# Side-chain changes in a minibinder against a Chthonomonas calidirosea sigma factor

The target is a sigma-70 family RNA polymerase sigma factor from Chthonomonas calidirosea.

Target sequence: MGSSFFLSCQETGYDEEKFLLLIRRIAECLARRRKLPPQEVYDCGSEAVLLVLEQLREGETPCLQPQNWIKFVVKVVRNFQRRYQSRTKHEVLLDEGKEELLQLPDTAPTPEAALERKCTESLLYKAIEENLDDSLQAIFLAHFVEHVPLKELAALAGTTPDALCHRLQRARLRVRAWLERHGWDGEIP

Starting binder sequence: MSEEIEYILKNLKKFIITPVKDGGEPYFVLKNPGETFKIKVSDLSEDEYSRLMHIAILQYIIKYKSN

All structures and outcomes are computational predictions, and none has been measured by experiment.

## p.Tyr60Gln

Binder Tyr60, in the second helix, packs against target Phe140, Phe144 and Arg172. Following p.Tyr60Gln, predicted binding is reduced. The variant cannot be placed reliably on the target, perhaps because glutamine offers no ring to the two phenylalanines and the arginine.

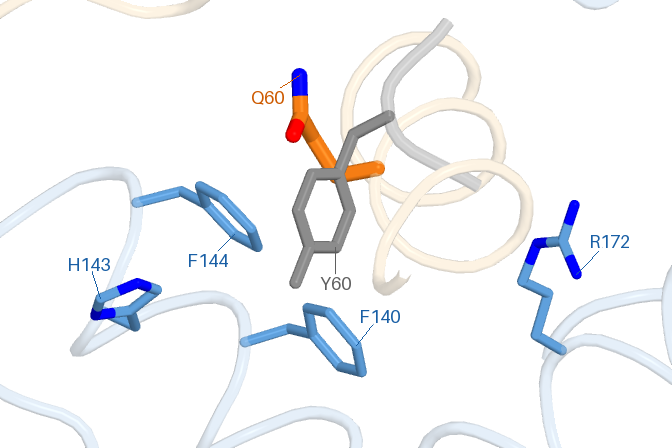
The p.Tyr60Gln site with target Phe140, His143, Phe144 and Arg172, showing the old side chain in gray, the new in orange and target residues in blue. Throughout, dashed lines are the polar contacts of just the one model drawn; the text follows the consensus of the predictions, so the two can differ.

## p.Ile62Phe

In the same helix, binder Ile62 rests on target Arg176 and Trp184. Variant p.Ile62Phe is predicted to bind about as well as the starting design. Phenylalanine additionally reaches target Leu179, Glu180 and Gly186, and its backbone hydrogen-bonds to Arg176. Binder Lys63 and Tyr64 lose their contacts, however, which may offset these gains. Isoleucine stays.

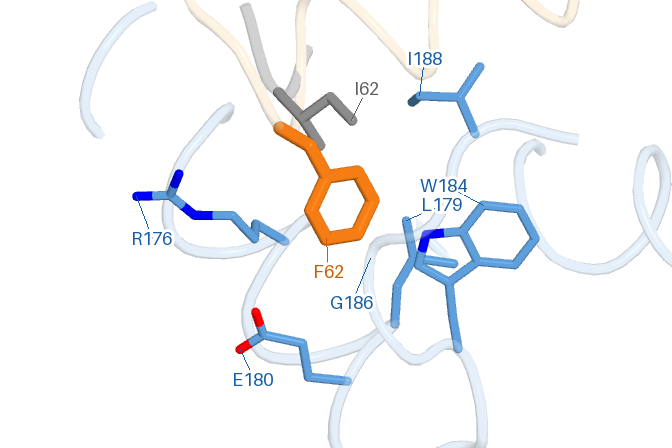
The p.Ile62Phe site with target Arg176, Leu179, Glu180, Trp184 and Gly186.

## p.Tyr60Thr

This trial puts threonine in place of binder Tyr60, the ring against target Phe140, Phe144 and Arg172. In this variant, the modelled association is far weaker than in the starting design. No dependable binding mode emerges. Threonine is probably too short to span these residues, and it is also poorly suited to a helix.

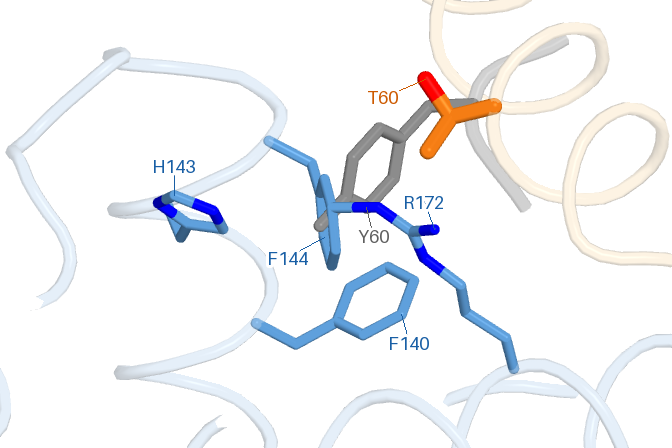
The p.Tyr60Thr site with target Phe140, Phe144 and Arg172.

## p.Asp47Ser

Binder Asp47, early in the second helix, forms a salt bridge with target Arg117. Following p.Asp47Ser, predicted binding is essentially unaltered. Serine makes no lasting contact, while binder Gln59 now meets target Ile188. The salt bridge therefore appears dispensable, although the change is not kept.

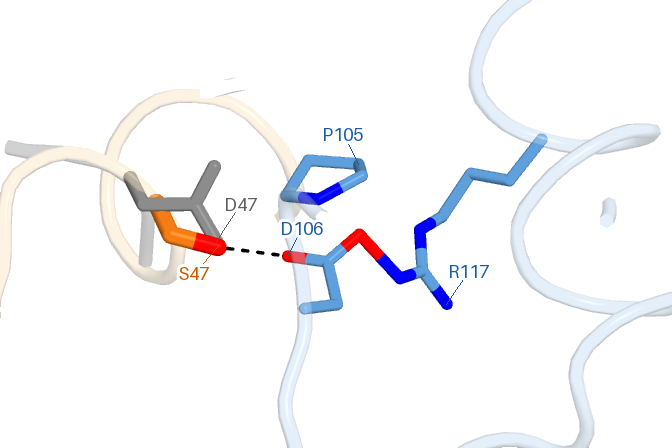
The p.Asp47Ser site with target Pro105, Asp106 and Arg117.

## p.Ile61Asp

Binder Ile61 extends from the second helix to target Ile128 and Val175. Variant p.Ile61Asp behaves in the model as a severely compromised binder. Its position on the target becomes uncertain, plausibly because burying a carboxylate among nonpolar side chains strips away its water without compensation.

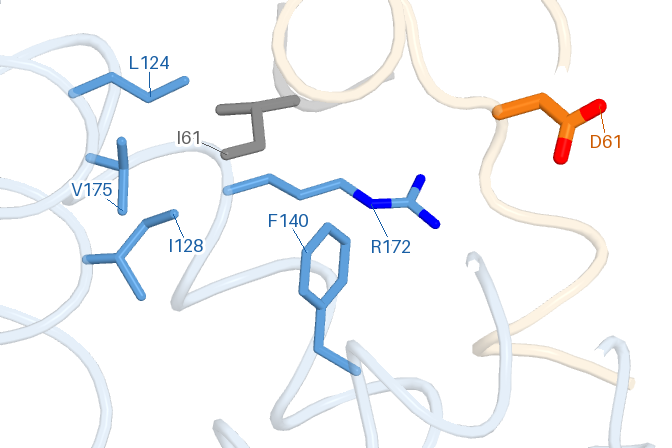
The p.Ile61Asp variant overlaid on the earlier pose, with target Leu124, Ile128 and Val175.

## p.Val20Ile

Binder Val20, in the first strand, only grazes target His147. In the p.Val20Ile variant, the computed association is about as strong as in the starting design. Isoleucine is equally peripheral, so its extra methylene seems to find nothing useful to cover. Valine is retained.

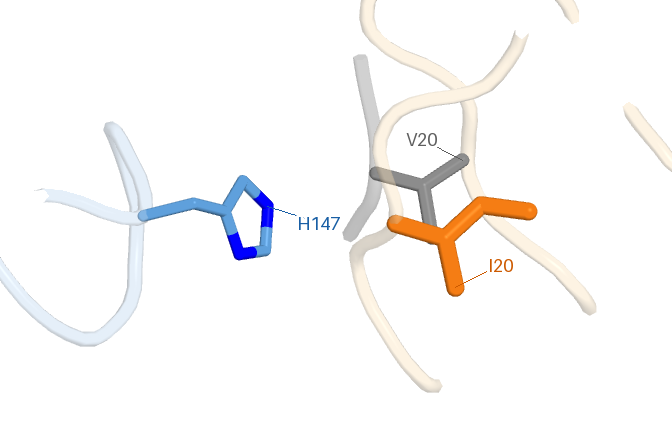
The p.Val20Ile site with target His147.

## p.Tyr60Leu

Here leucine replaces binder Tyr60 beside target Phe140, Phe144 and Arg172. Following this change, predicted binding is sharply reduced, and no credible arrangement of the complex is found. Leucine is hydrophobic and favors helices, so these properties alone seem insufficient. Together with glutamine and threonine, it suggests that the site needs a large aromatic side chain.

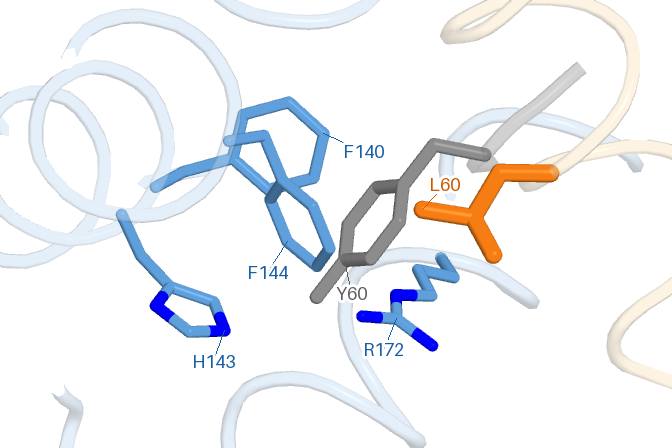
The p.Tyr60Leu site with target Phe140, Phe144 and Arg172.

## p.Met53Leu

Binder Met53, in the second helix, lies against target Val145. Variant p.Met53Leu behaves as a greatly improved binder in the prediction and becomes the best design so far. Leucine touches target Phe144 as well as Val145. Binder Pro19 gains target His143, and binder Pro26 and Tyr27 engage target His147, although the salt bridge from binder Lys21 to target Glu146 is lost. The less flexible leucine may help seat both helix and strands.

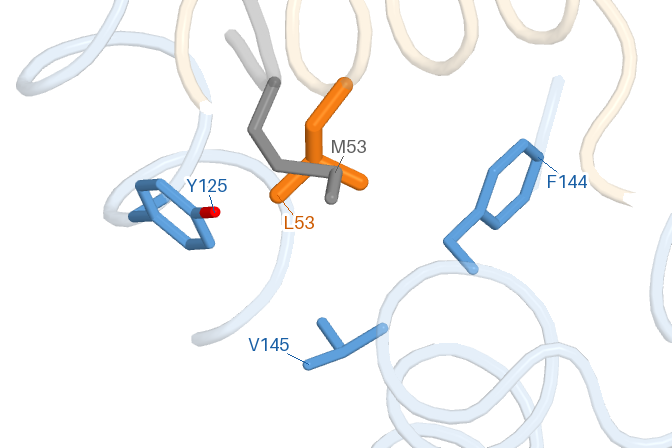
The p.Met53Leu site with target Tyr125, Phe144 and Val145.

## p.Leu58Ile

In the design carrying Leu53, binder Leu58 of the second helix contacts target Thr120, Leu124 and Ile188. In the p.Leu58Ile variant, the predicted association is far weaker than in the best design so far. Isoleucine keeps Leu124 but exchanges the other partners for Trp184. The binder shifts, and its Pro19 leaves target His143, Phe144 and His147. Branching next to the backbone may fit this site poorly.

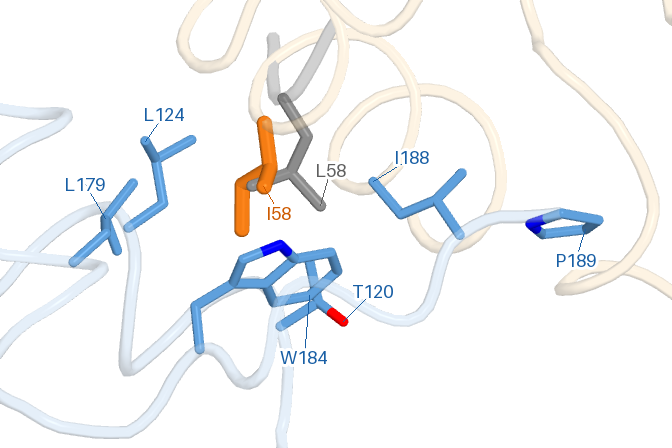
The p.Leu58Ile site with target Thr120, Leu124, Trp184 and Ile188.

## p.Ala56Val

Binder Ala56, in the second helix, presents its methyl group to target Phe144. Following p.Ala56Val, computed binding is greatly reduced. Valine still touches Phe144, but binder Pro19 loses that residue and target His143, and the backbone hydrogen bond from binder Val20 to target His147 disappears. The added bulk probably crowds the neighboring strand away.

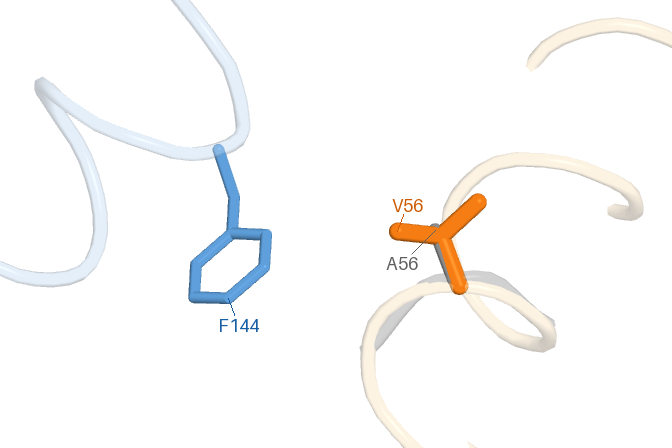
The p.Ala56Val site with target Phe144.

## p.Leu58Val

Valine now replaces binder Leu58, which sits against target Thr120, Leu124 and Ile188. Variant p.Leu58Val is predicted to be a much poorer binder. Like isoleucine, valine contacts target Leu124 and Trp184, the binder moves, and its Pro19 loses packing. Both residues are β-branched and isoleucine matches leucine in size, so shape probably matters more than volume.

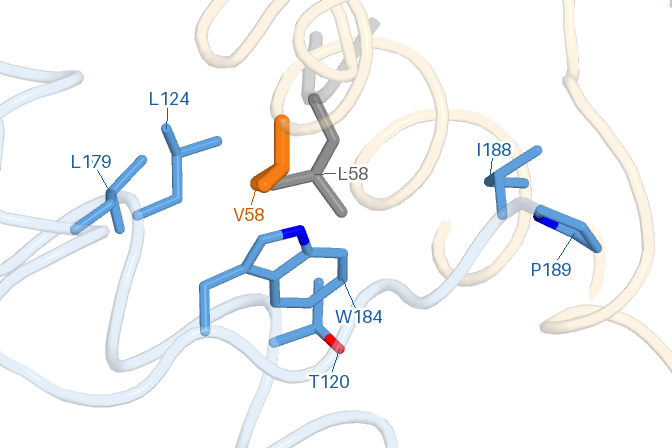
The p.Leu58Val site with target Thr120, Leu124, Trp184 and Ile188.

## p.Phe28Ala

Binder Phe28, in the second strand, leans on target His147. In the p.Phe28Ala variant, the modelled association is much weaker than in the best design so far. Alanine has no persistent target contact, and binder Pro19 and Val20 also release His147. The ring may both cover the histidine and support the adjacent strand.

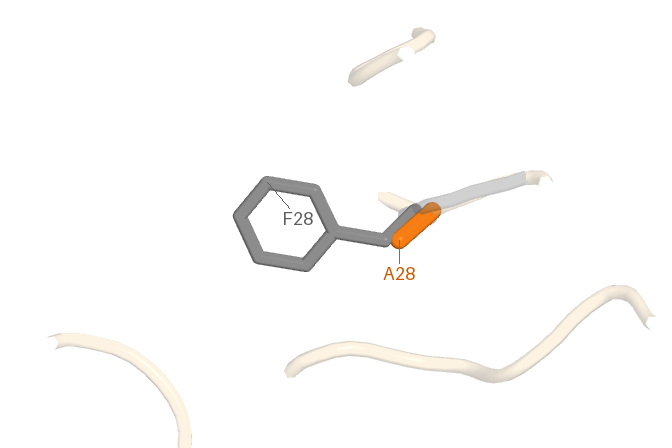
The p.Phe28Ala site, with the previous binder overlaid on the new pose and no target residue close enough to draw.

## p.Pro19Met

Binder Pro19, in the first strand, nestles against target His143, Phe144 and His147. Following p.Pro19Met, predicted binding falls steeply, and the variant has no well-defined placement. A long, flexible methionine presumably cannot reproduce the compact ring and constrained backbone of proline.

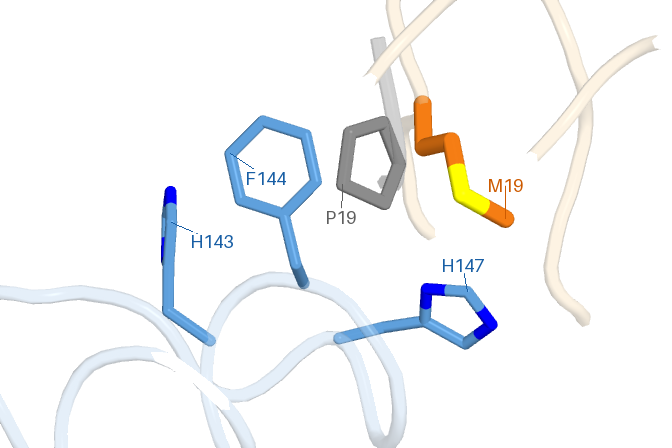
The p.Pro19Met site with target His143, Phe144 and His147.

## p.Lys13Ala

Binder Lys13, in the first helix, hydrogen-bonds to the backbone of target Ile188. Variant p.Lys13Ala behaves computationally as a heavily compromised binder. Alanine only brushes target Ile188 and Pro189, and the binder repositions. Its Lys21 regains the salt bridge to target Glu146, but its Pro19 and Val20 lose their contacts with target His147. Lysine may tether the end of the target chain.

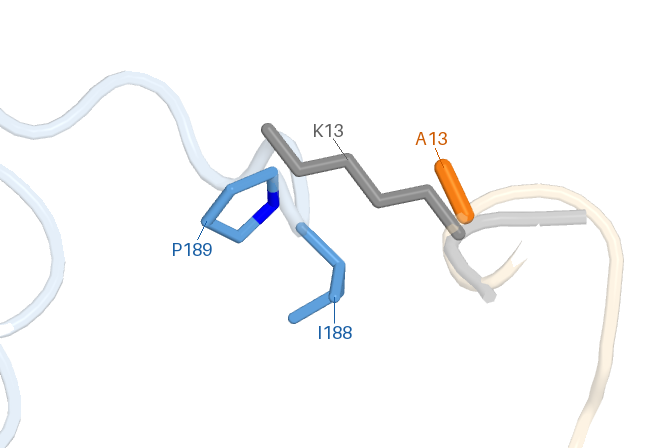
The p.Lys13Ala site with target Ile188 and Pro189, the previous binder overlaid on the new pose.

## p.Tyr64Leu

Binder Tyr64, late in the second helix, packs against target Ile188. In the p.Tyr64Leu variant, the predicted association is far weaker than in the best design so far. Leucine instead meets target Arg172 and Leu173, the binder is displaced, and its strand contacts around target His147 rearrange. The larger ring may help set the orientation of the helix.

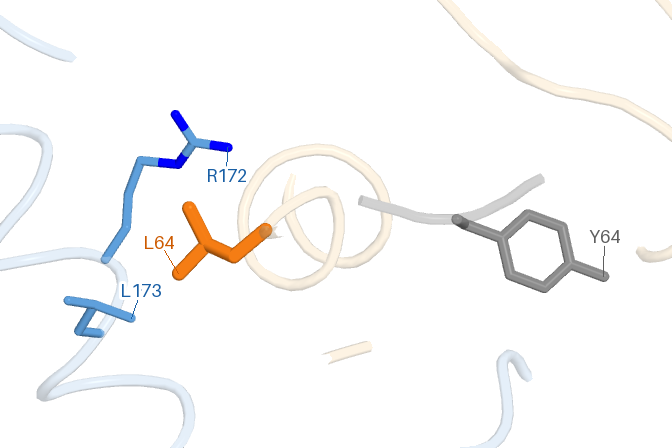
The p.Tyr64Leu site with target Arg172 and Leu173, the previous binder overlaid on the new pose.

## p.Pro26Asn

Binder Pro26, in the second strand, touches target His147. Following p.Pro26Asn, predicted binding is enhanced, and the change is carried forward with Leu53. Asparagine keeps the His147 contact, while binder Tyr49 loses a hydrogen bond to the backbone of target Val145 and binder Ile62 leaves target Ile188. These contacts do not explain the gain, though removing proline may relax the strand.

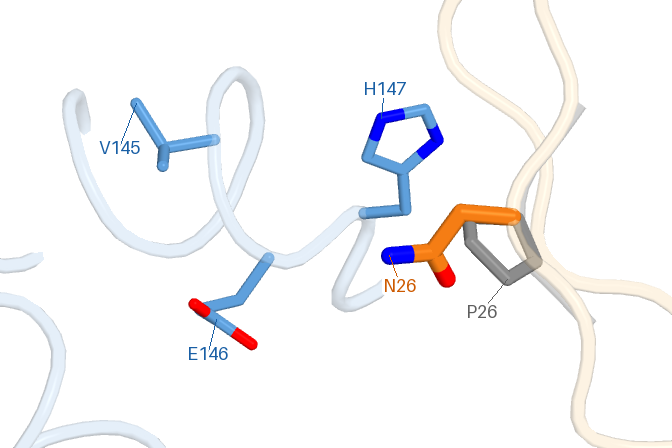
The p.Pro26Asn site with target Val145, Glu146 and His147.

## p.Ile55Arg

Binder Ile55, midway along the second helix, rests on target Ile188. Variant p.Ile55Arg is predicted to be roughly equivalent to the best design so far. Arginine preserves the contact, probably through its aliphatic stem, while binder Leu53 and Ile62 lose target Phe144 and Arg176, respectively. The change is not adopted.

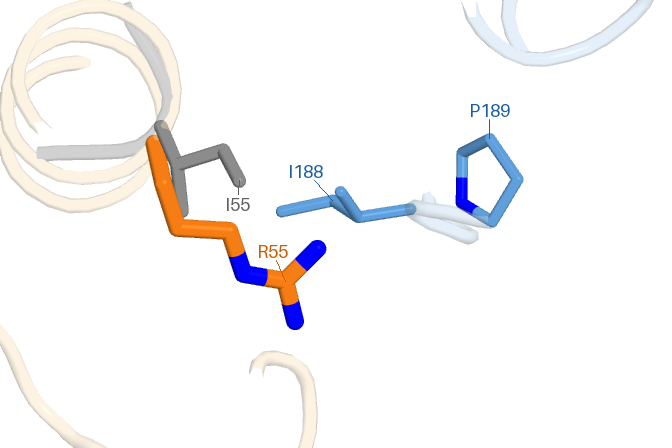
The p.Ile55Arg site with target Ile188 and Pro189, the previous binder overlaid on the new pose.

## p.Arg51Glu

Binder Arg51, in the second helix, lies against target Arg117, bringing positive charges together. In the p.Arg51Glu variant, the computed association is stronger than in the best design so far, and the change is kept. Glutamate maintains the packing and forms a salt bridge with Arg117, which binder Leu9 and Leu12 now also contact. Replacing repulsion with attraction is the likely benefit, despite some lost contacts further along the helix.

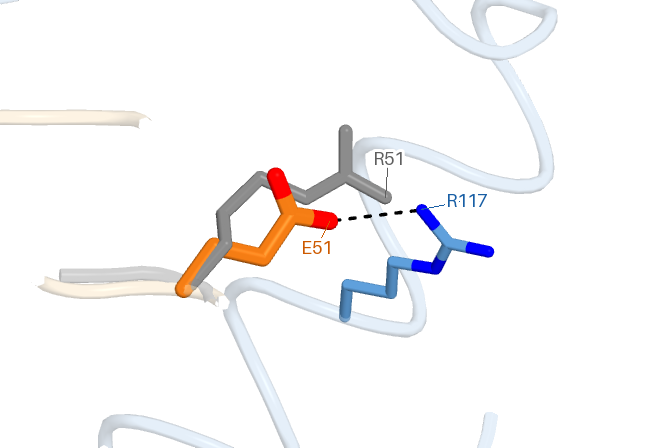
The p.Arg51Glu site with target Arg117, the previous binder overlaid on the new pose.

## The p.Pro26Asn/p.Arg51Glu/p.Met53Leu design

The best design overall combines these changes and is predicted to bind far better than the starting design, with a confidently modelled interface.

Final binder sequence: MSEEIEYILKNLKKFIITPVKDGGENYFVLKNPGETFKIKVSDLSEDEYSELLHIAILQYIIKYKSN

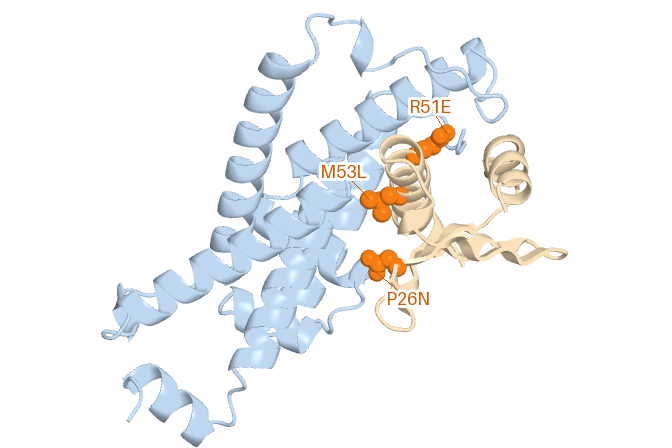
The final complex, with the target in pale blue, the binder in pale orange and the side chains from p.Pro26Asn/p.Arg51Glu/p.Met53Leu as orange spheres.

In this complex, binder Asn26 hydrogen-bonds to target Glu146, and binder Asp47 pairs with target Lys35. Binder Leu53 no longer makes a steady target contact, so its contribution may be partly indirect.

The predictions favor a closely fitted, largely nonpolar face on the binder's second helix. It needs aromatic Tyr60 against target Phe140, Phe144 and Arg172, small Ala56 against target Phe144, Leu58 against target Leu124 and Ile188, and hydrophobic Ile61 beside target Val175. Leucine is preferred to methionine at binder position 53.

Around this core, the predictions favor keeping binder Pro19 and Phe28, which appear to secure the strands near target His147, along with the long Lys13 and aromatic Tyr64. They prefer asparagine to proline at binder position 26, and an acid at position 51 opposite target Arg117. Binder positions 20, 47, 55 and 62 tolerate the substitutions tried. The changes to avoid, on these predictions, are a buried charge at 61, added bulk at 56, β-branching at 58 and removal of the ring at 19, 28, 60 or 64.